# Mutational analysis of a minibinder against a TonB family protein

The site on this TonB family protein from Sporocytophaga posed a mixed chemical problem. A binder had to satisfy the hydrogen-bonding groups of an exposed strand and cover neighbouring hydrophobic side chains, while accommodating both acidic and basic residues around them. All structures and binding outcomes described here were predicted computationally rather than measured.

Target sequence: MHKIVFTASFLMFSSVVSFSQTSNKNFAVSKTKETSYVNGEDDLYGFIFKHLKYSEEAKAKKIEGEVMVSFFVEKDSSITNIKILRDMGYGCGDSIRALFKNIKYVPAQENGVAVRSNVMVNIPVRSH

Starting sequence of the 88-residue binder: MEIVRPRPRRDEEYYFYARLPGGRPRLVRVRAVRWTAEDGRRRPMVFITVTEPEEEEEEDEEEAAALELLIHDRARELLEEEEEEEAQ

Here is the predicted structure of the unmutated complex.
Amino acid sequence: MHKIVFTASFLMFSSVVSFSQTSNKNFAVSKTKETSYVNGEDDLYGFIFKHLKYSEEAKAKKIEGEVMVSFFVEKDSSITNIKILRDMGYGCGDSIRALFKNIKYVPAQENGVAVRSNVMVNIPVRSH
Amino acid sequence: MEIVRPRPRRDEEYYFYARLPGGRPRLVRVRAVRWTAEDGRRRPMVFITVTEPEEEEEEDEEEAAALELLIHDRARELLEEEEEEEAQ
């Protein structure tokens, strides 16, 4: 059935992310407070840079890359379901997971009510 | 020891909606926090927040993970397009 192949290509692309939908800042933010690291996202980068531990192998090879972590911020502020969606090896994913177990986030709010959020962070790493 | 704070640019925050087939639209926020390294290279940390995430856990963890990756890739594309426009 060629309809499935042809339409599946368009449907899969359109169903995941619609490029015709505008990324309208005003449309997206009404009455929502975003989840964030307790000291702000700007400070989280500095915190990771200072506290991320690299394996001896990573240091020796002077690695540079990115790690993507995903987690949920629950309504009660707890962080759950920490996943490494993209890892670069050398123990970097495990180090990021360990670091994120101890950070604190503020849950998102909608009309003053805490709501659950999925947070994904693409983190640059450099062992040297 | 002193923590140096990067200053994010306001145009690095974007919003869009995303959904799986049959799922409800989710509001996605994308923000890049940029930092100029001592060697002059910029290495943004990209935050992607999906408010009111899909709660159909029985649907498929694999599909949820795939959606997360696709959202991340789209967010990176948007940020790269913005950088190219500013460089012109």

In the starting model, the binder's third strand paired with target Asn118, Met120 and Asn122, its second strand faced target Glu41 and Asp42, and its helix covered target Met68 and Leu85. Each mutant was compared with the parent sequence, meaning the best design at that point.

## Glu2Gln, Leu27Asn and Met45Lys

The Glu2Gln/Leu27Asn/Met45Lys mutant registered a large drop in predicted affinity and was discarded. It could not be placed reliably on the target. Binder Glu2 had lacked a stable partner, Leu27 had touched target Ala28, and third-strand Met45 had nestled among target Leu44, Tyr45, Ile48, Val121, Ile123 and Pro124. Burying a charged lysine there was plausibly the main cost.

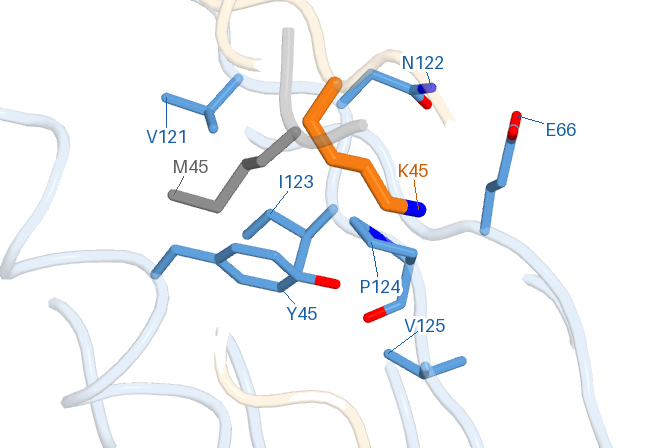
Met45Lys superimposed on the parent's pose near target Tyr45, Val121, Ile123 and Pro124, with the old side chain gray, the new one orange and target residues blue. Each close-up shows one of several predicted models, with close polar atoms joined by dashes; a bond that most other predictions lack is treated as absent in the text.

## Ile3Pro and Glu52Asn

When Ile3Pro and Glu52Asn were introduced, the modelled complex was tighter, and both loop mutations were retained. Binder residue 3 exchanged target Lys50 for Phe49. Binder Asn52 kept the backbone hydrogen bond to target Arg116, contacted Val115 and hydrogen-bonded to Glu110. A neutral amide probably suited that acidic neighbour better than a carboxylate, although the mutations were not separated.

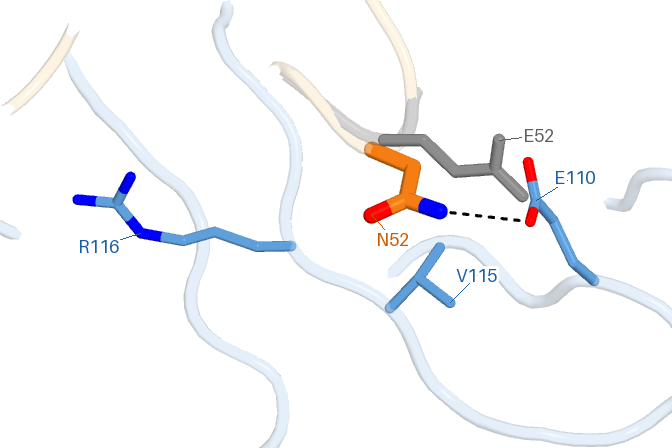
Glu52Asn beside target Glu110, Val115 and Arg116.

## Arg41Asn and Ile48Met

For Arg41Asn with Ile48Met, the model indicated essentially unaltered binding, and neither was kept. Binder loop residue 41 had no persistent partner in either design. On the third strand, Met48 preserved pairing with target Met120 and reached Val121, but binder Leu69 lost target Met68 and Leu85, perhaps offsetting the gain.

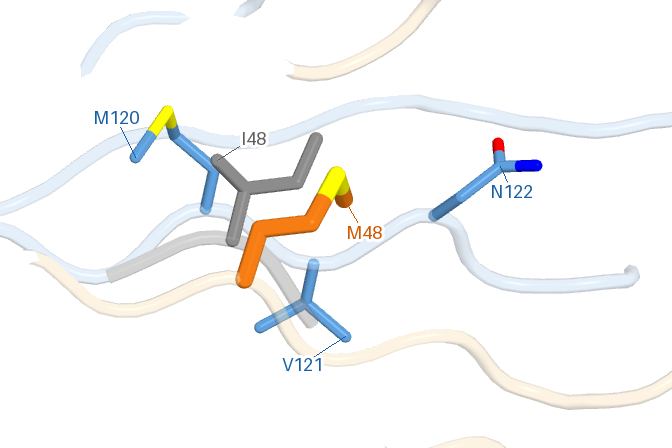
Ile48Met beside target Met120, Val121 and Asn122.

## Arg43Pro

Predicted affinity for the Arg43Pro mutant went up, and it became the parent sequence. This loop residue traded a backbone hydrogen bond with target Tyr45 for packing against Pro124, while binder Pro44 gained a backbone hydrogen bond to target Asn122. Proline may have stiffened the approach to the third strand while supplying a nonpolar surface.

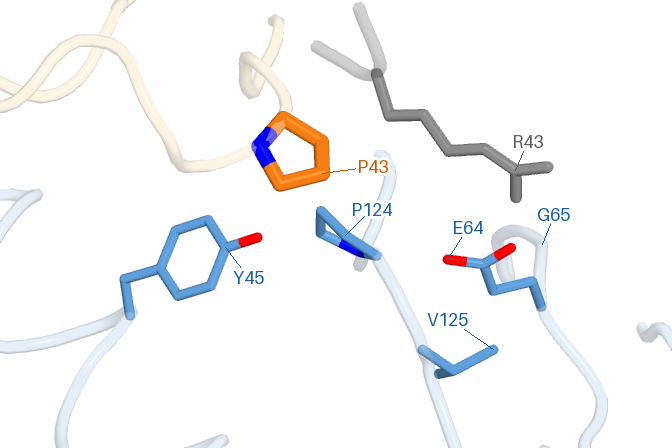
Arg43Pro near target Tyr45, Glu64 and Pro124.

## Trp35Tyr and Phe47Thr

Trp35Tyr with Phe47Thr was expected to leave the complex about as stable, so the parent sequence stood. Second-strand Tyr35 lay against target Glu41 and Asp42, as tryptophan had. Third-strand Thr47 only grazed the target, whereas phenylalanine had engaged its Glu41, Leu44 and Val121. New contacts, including a salt bridge from binder Arg9 to target Asp42, may have compensated.

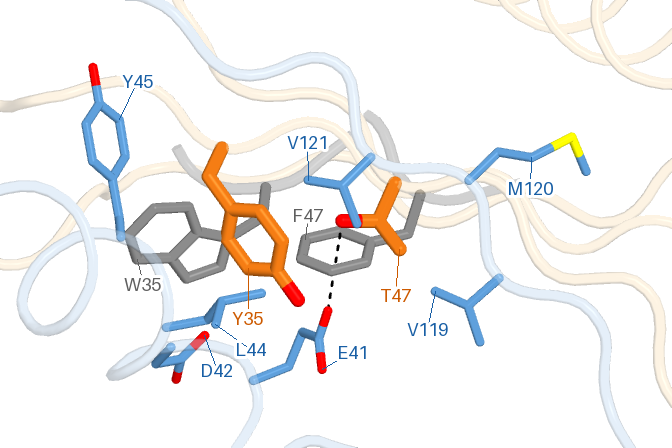
Phe47Thr and Trp35Tyr near target Glu41, Asp42, Leu44 and Val121.

## Glu12Met, Met45Leu and Leu78Ala

The Glu12Met/Met45Leu/Leu78Ala mutant registered lower predicted affinity and was dropped. Binder Leu45 kept target Tyr45 but exchanged Pro124 for Val121 and Ile123, and binder Pro44 lost its bond to target Asn122. At previously unengaged positions, first-strand Met12 met target Ile4 and helical Ala78 brushed target Phe6. Branched leucine possibly fitted less well than flexible methionine, but its effect was not isolated.

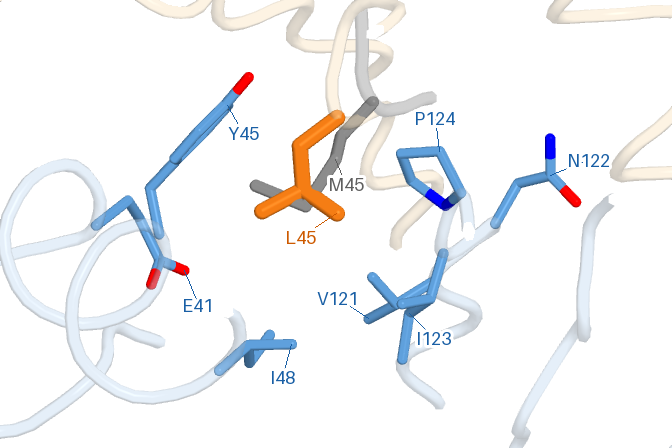
Met45Leu among target Tyr45, Val121, Ile123 and Pro124.

## Glu68Tyr, Arg76Glu and Leu78Tyr

When Glu68Tyr, Arg76Glu and Leu78Tyr entered the helix, the modelled complex was much weaker, and none was retained. The binder shifted, and its residue 68 lost a hydrogen bond to target Ser70 and a salt bridge to Lys83, bonding to Asn118 instead. Arg76Glu turned a salt bridge with target Glu66 into a like-charge encounter, while binder residue 78 remained unengaged. Either electrostatic change could have contributed.

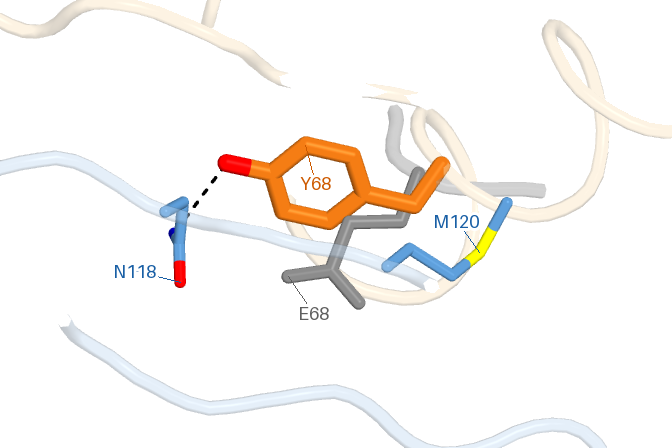
Glu68Tyr near target Asn118 and Met120, with the parent superimposed on the new pose.

## Tyr14Gln, Leu67Met and Glu86Tyr

For Tyr14Gln, Leu67Met and Glu86Tyr, the model indicated impaired binding, and the mutant was set aside. First-strand Gln14 hydrogen-bonded to target Gln21, which tyrosine had only skimmed, and helical Met67 newly grazed target Val17. Further along the helix, Glu86Tyr removed a salt bridge to target Lys3. That loss, with a shifted pose and broken backbone bonds to target Asn122, may have outweighed the gains.

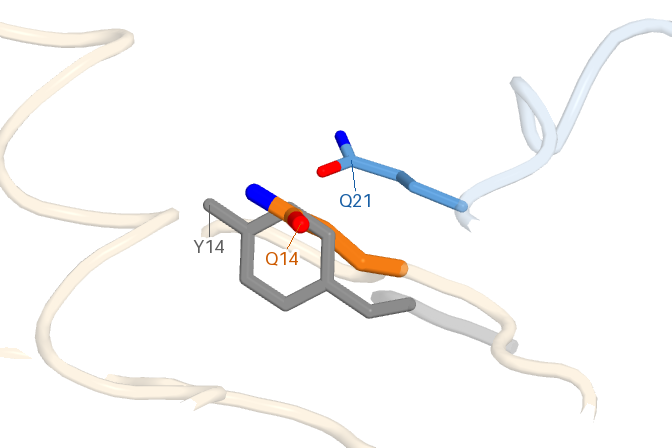
Tyr14Gln beside target Gln21, with the parent overlaid on the new pose.

## Met45Tyr and Asn52Glu

Predicted affinity for the Met45Tyr/Asn52Glu mutant fell sharply, leaving the parent sequence in place. The new tyrosine kept target Tyr45 and Pro124 and extended to Phe49 and Arg126. Binder Glu52 lost target Glu110 and Val115, and its backbone partner changed from Arg116 to Asn118. Added bulk at one end of the strand, or repulsion at the other, could have caused the accompanying displacement.

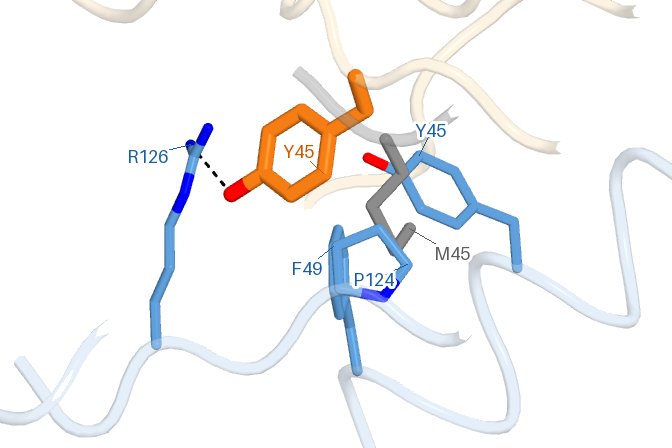
Met45Tyr near target Tyr45, Phe49, Pro124 and Arg126, with the parent overlaid on the new pose.

## Glu13Arg, Tyr15Arg and Trp35Tyr

Together, Glu13Arg, Tyr15Arg and Trp35Tyr were expected to strengthen the complex, and all were carried forward. First-strand residues 13 and 15 had scarcely reached target Gln21. In the shifted pose, Arg13 formed a salt bridge with target Glu34 and Arg15 rested on target Phe27, while binder Arg29 switched from target Glu34 to Glu110. Binder residue 35 kept its partners, suggesting that better charge pairing mattered more.

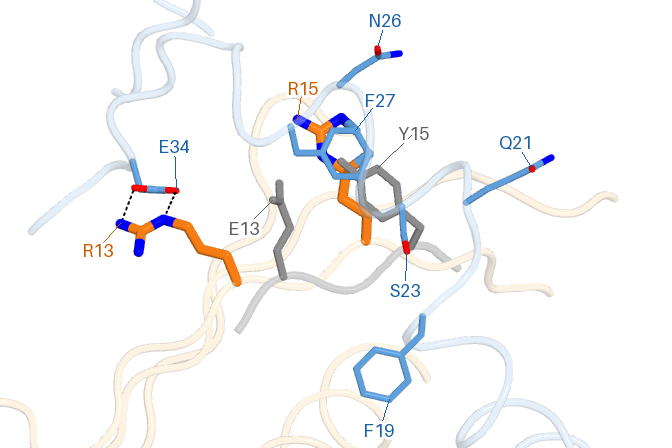
Tyr15Arg and Glu13Arg near target Gln21, Phe27 and Glu34.

## Ala37His, Pro43Met and His72Val

The Ala37His/Pro43Met/His72Val mutant registered reduced predicted affinity and was not adopted. Local contacts did not explain this: loop residues His37 and Met43 both engaged target Tyr45 more fully, and helical Val72 still covered target Met68 and Met120. Elsewhere, the salt bridges from binder Arg13 to target Glu34 and from binder Arg29 to target Glu110 disappeared, with Arg29 returning to Glu34.

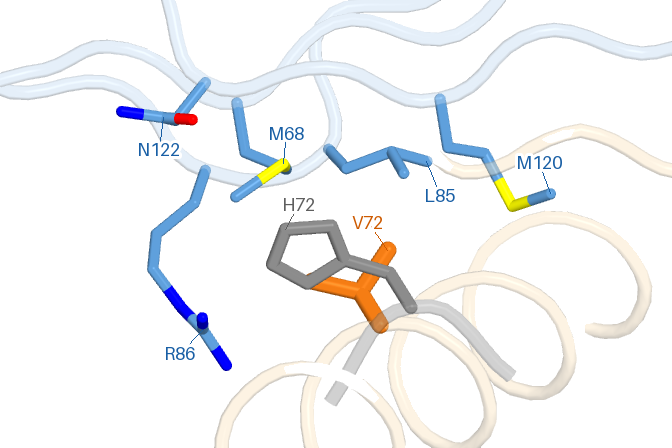
His72Val near target Met68, Met120 and Asn122.

## Val4Pro

When Val4Pro was introduced, the modelled complex was about as tight as before, and the parent sequence was unchanged. This previously unengaged loop position made only glancing contact with target Tyr45, while binder Met45 lost target Ile123.

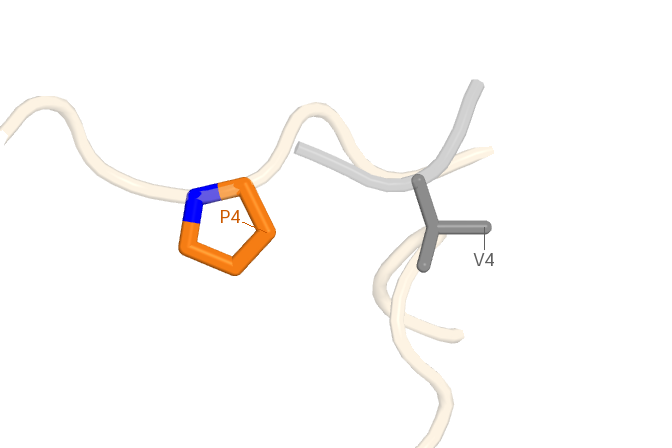
Val4Pro with the parent overlaid on the new pose and no target residue near enough to draw.

## Tyr35Trp, Asn52Glu and Glu68Leu

For Tyr35Trp, Asn52Glu and Glu68Leu, the model indicated severely impaired binding, and all were rejected. The binder moved, its Trp35 leaving target Glu41 and Asp42 for Tyr45. Binder Glu52 again lost target Glu110, and Leu68 gained target Leu85 but could not bond to Ser70 or Lys83. Hydrophobic packing apparently did not replace these polar interactions.

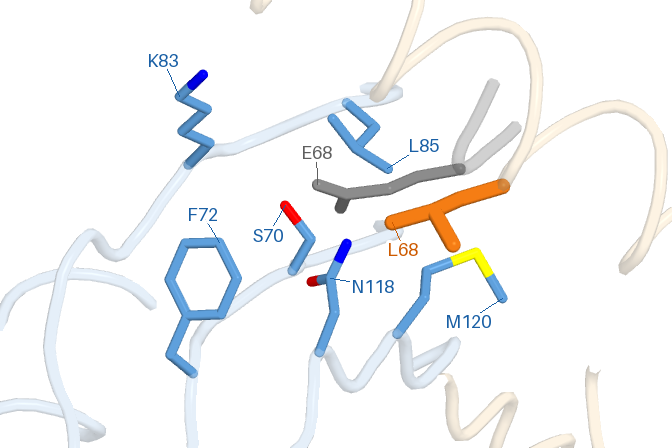
Glu68Leu among target Ser70, Lys83, Leu85 and Met120.

## Val4Pro, Ala37Phe and Glu85Ala

Predicted affinity for the Val4Pro/Ala37Phe/Glu85Ala mutant rose, and it became the parent sequence. Loop residue Phe37 lay against target Tyr45 and Pro124, where alanine had hardly reached Tyr45. Binder Pro4 now engaged target Tyr45 and Phe49, and helical residue 85 remained without a partner. Because Val4Pro alone had been neutral, the added aromatic surface seemed the likeliest contributor, perhaps in cooperation with the proline.

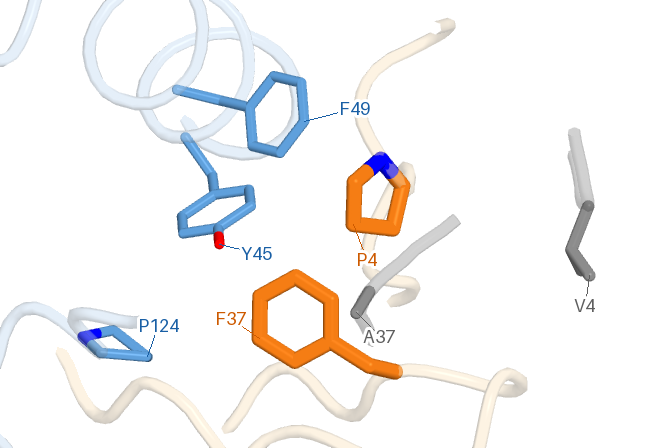
Ala37Phe and Val4Pro beside target Tyr45, Phe49 and Pro124.

## Met45Glu

Met45Glu was expected to weaken the complex greatly and was discarded. Glutamate hydrogen-bonded to target Asn122 but abandoned Tyr45 and Pro124. The pose shifted, and binder Arg5 lost its salt bridge to target Asp43. This single mutation suggested that the hydrophobic patch tolerated a charged side chain poorly.

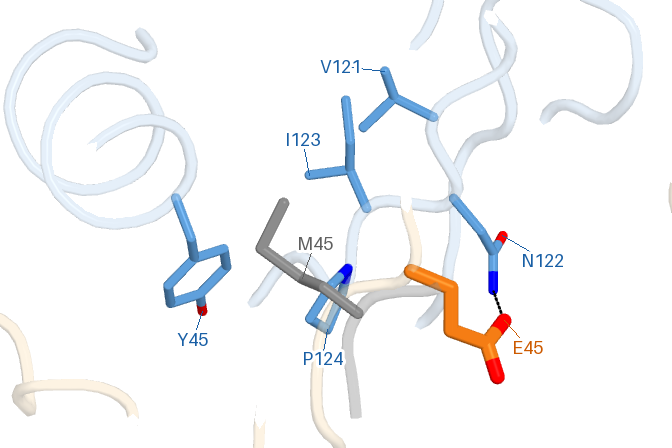
Met45Glu near target Tyr45, Asn122 and Pro124.

## Val46Leu, Ala65Ser and Glu80Asp

The Val46Leu/Ala65Ser/Glu80Asp mutant registered no clear change in predicted affinity and was not kept. Third-strand Leu46 added packing to its backbone bonding with target Asn122. In the helix, Ser65 turned a marginal contact with target Lys83 into a hydrogen bond, and residue 80 stayed unengaged. The pose shifted, and the contacts did not reveal why these additions brought no benefit.

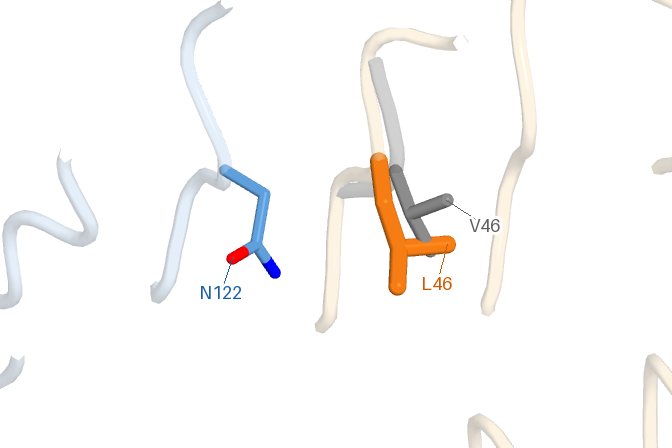
Val46Leu beside target Asn122, with the parent overlaid on the new pose.

## Final design and preferences of the site

The best design carried Ile3Pro, Val4Pro, Glu13Arg, Tyr15Arg, Trp35Tyr, Ala37Phe, Arg43Pro, Glu52Asn and Glu85Ala. It was predicted to bind far better than the starting design, through a confidently modelled interface.

Final sequence: MEPPRPRPRRDERYRFYARLPGGRPRLVRVRAVRYTFEDGRRPPMVFITVTNPEEEEEEDEEEAAALELLIHDRARELLEEEEEAEAQ

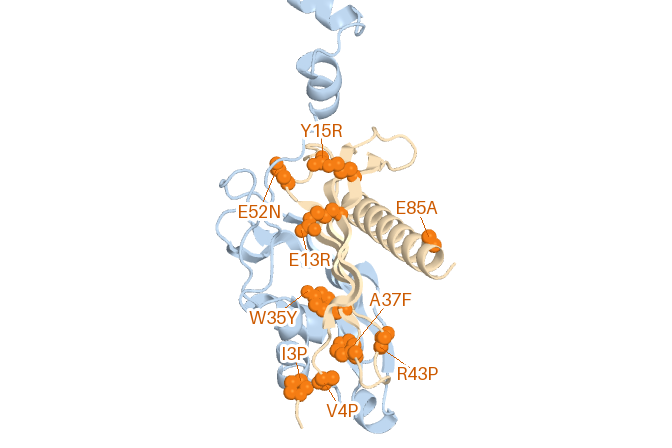
The final complex, with the target pale blue, the binder pale orange and side chains differing from the start as orange spheres.

The predictions favored a binder whose residues 44 to 52 made backbone hydrogen bonds along target Asn122, Met120, Asn118 and Arg116. At one end, they favored nonpolar cover for target Tyr45, Phe49 and Pro124, supplied by binder Met45, Pro43, Phe37, Pro3 and Pro4. At the other, they favored a neutral hydrogen-bonding residue, binder Asn52, beside target Glu110.

Around this core, the preferred design matched charges. Binder arginines 5, 13, 29 and 31 met target Asp43, Glu34 and Glu110, and binder Glu68 and Asp73 met target Lys83 and Arg86. Binder Phe47, Ile48, Leu69 and His72 added packing.

The predictions argued most directly against charge at binder position 45, where mutants bearing leucine or tyrosine also fared worse. They also disfavored mutants with glutamate at 52 or without the carboxylate at 68. Of these preferences, only those for Pro43 and Met45 were supported by single mutations, and the others were inferred from combined mutants or modelled contacts.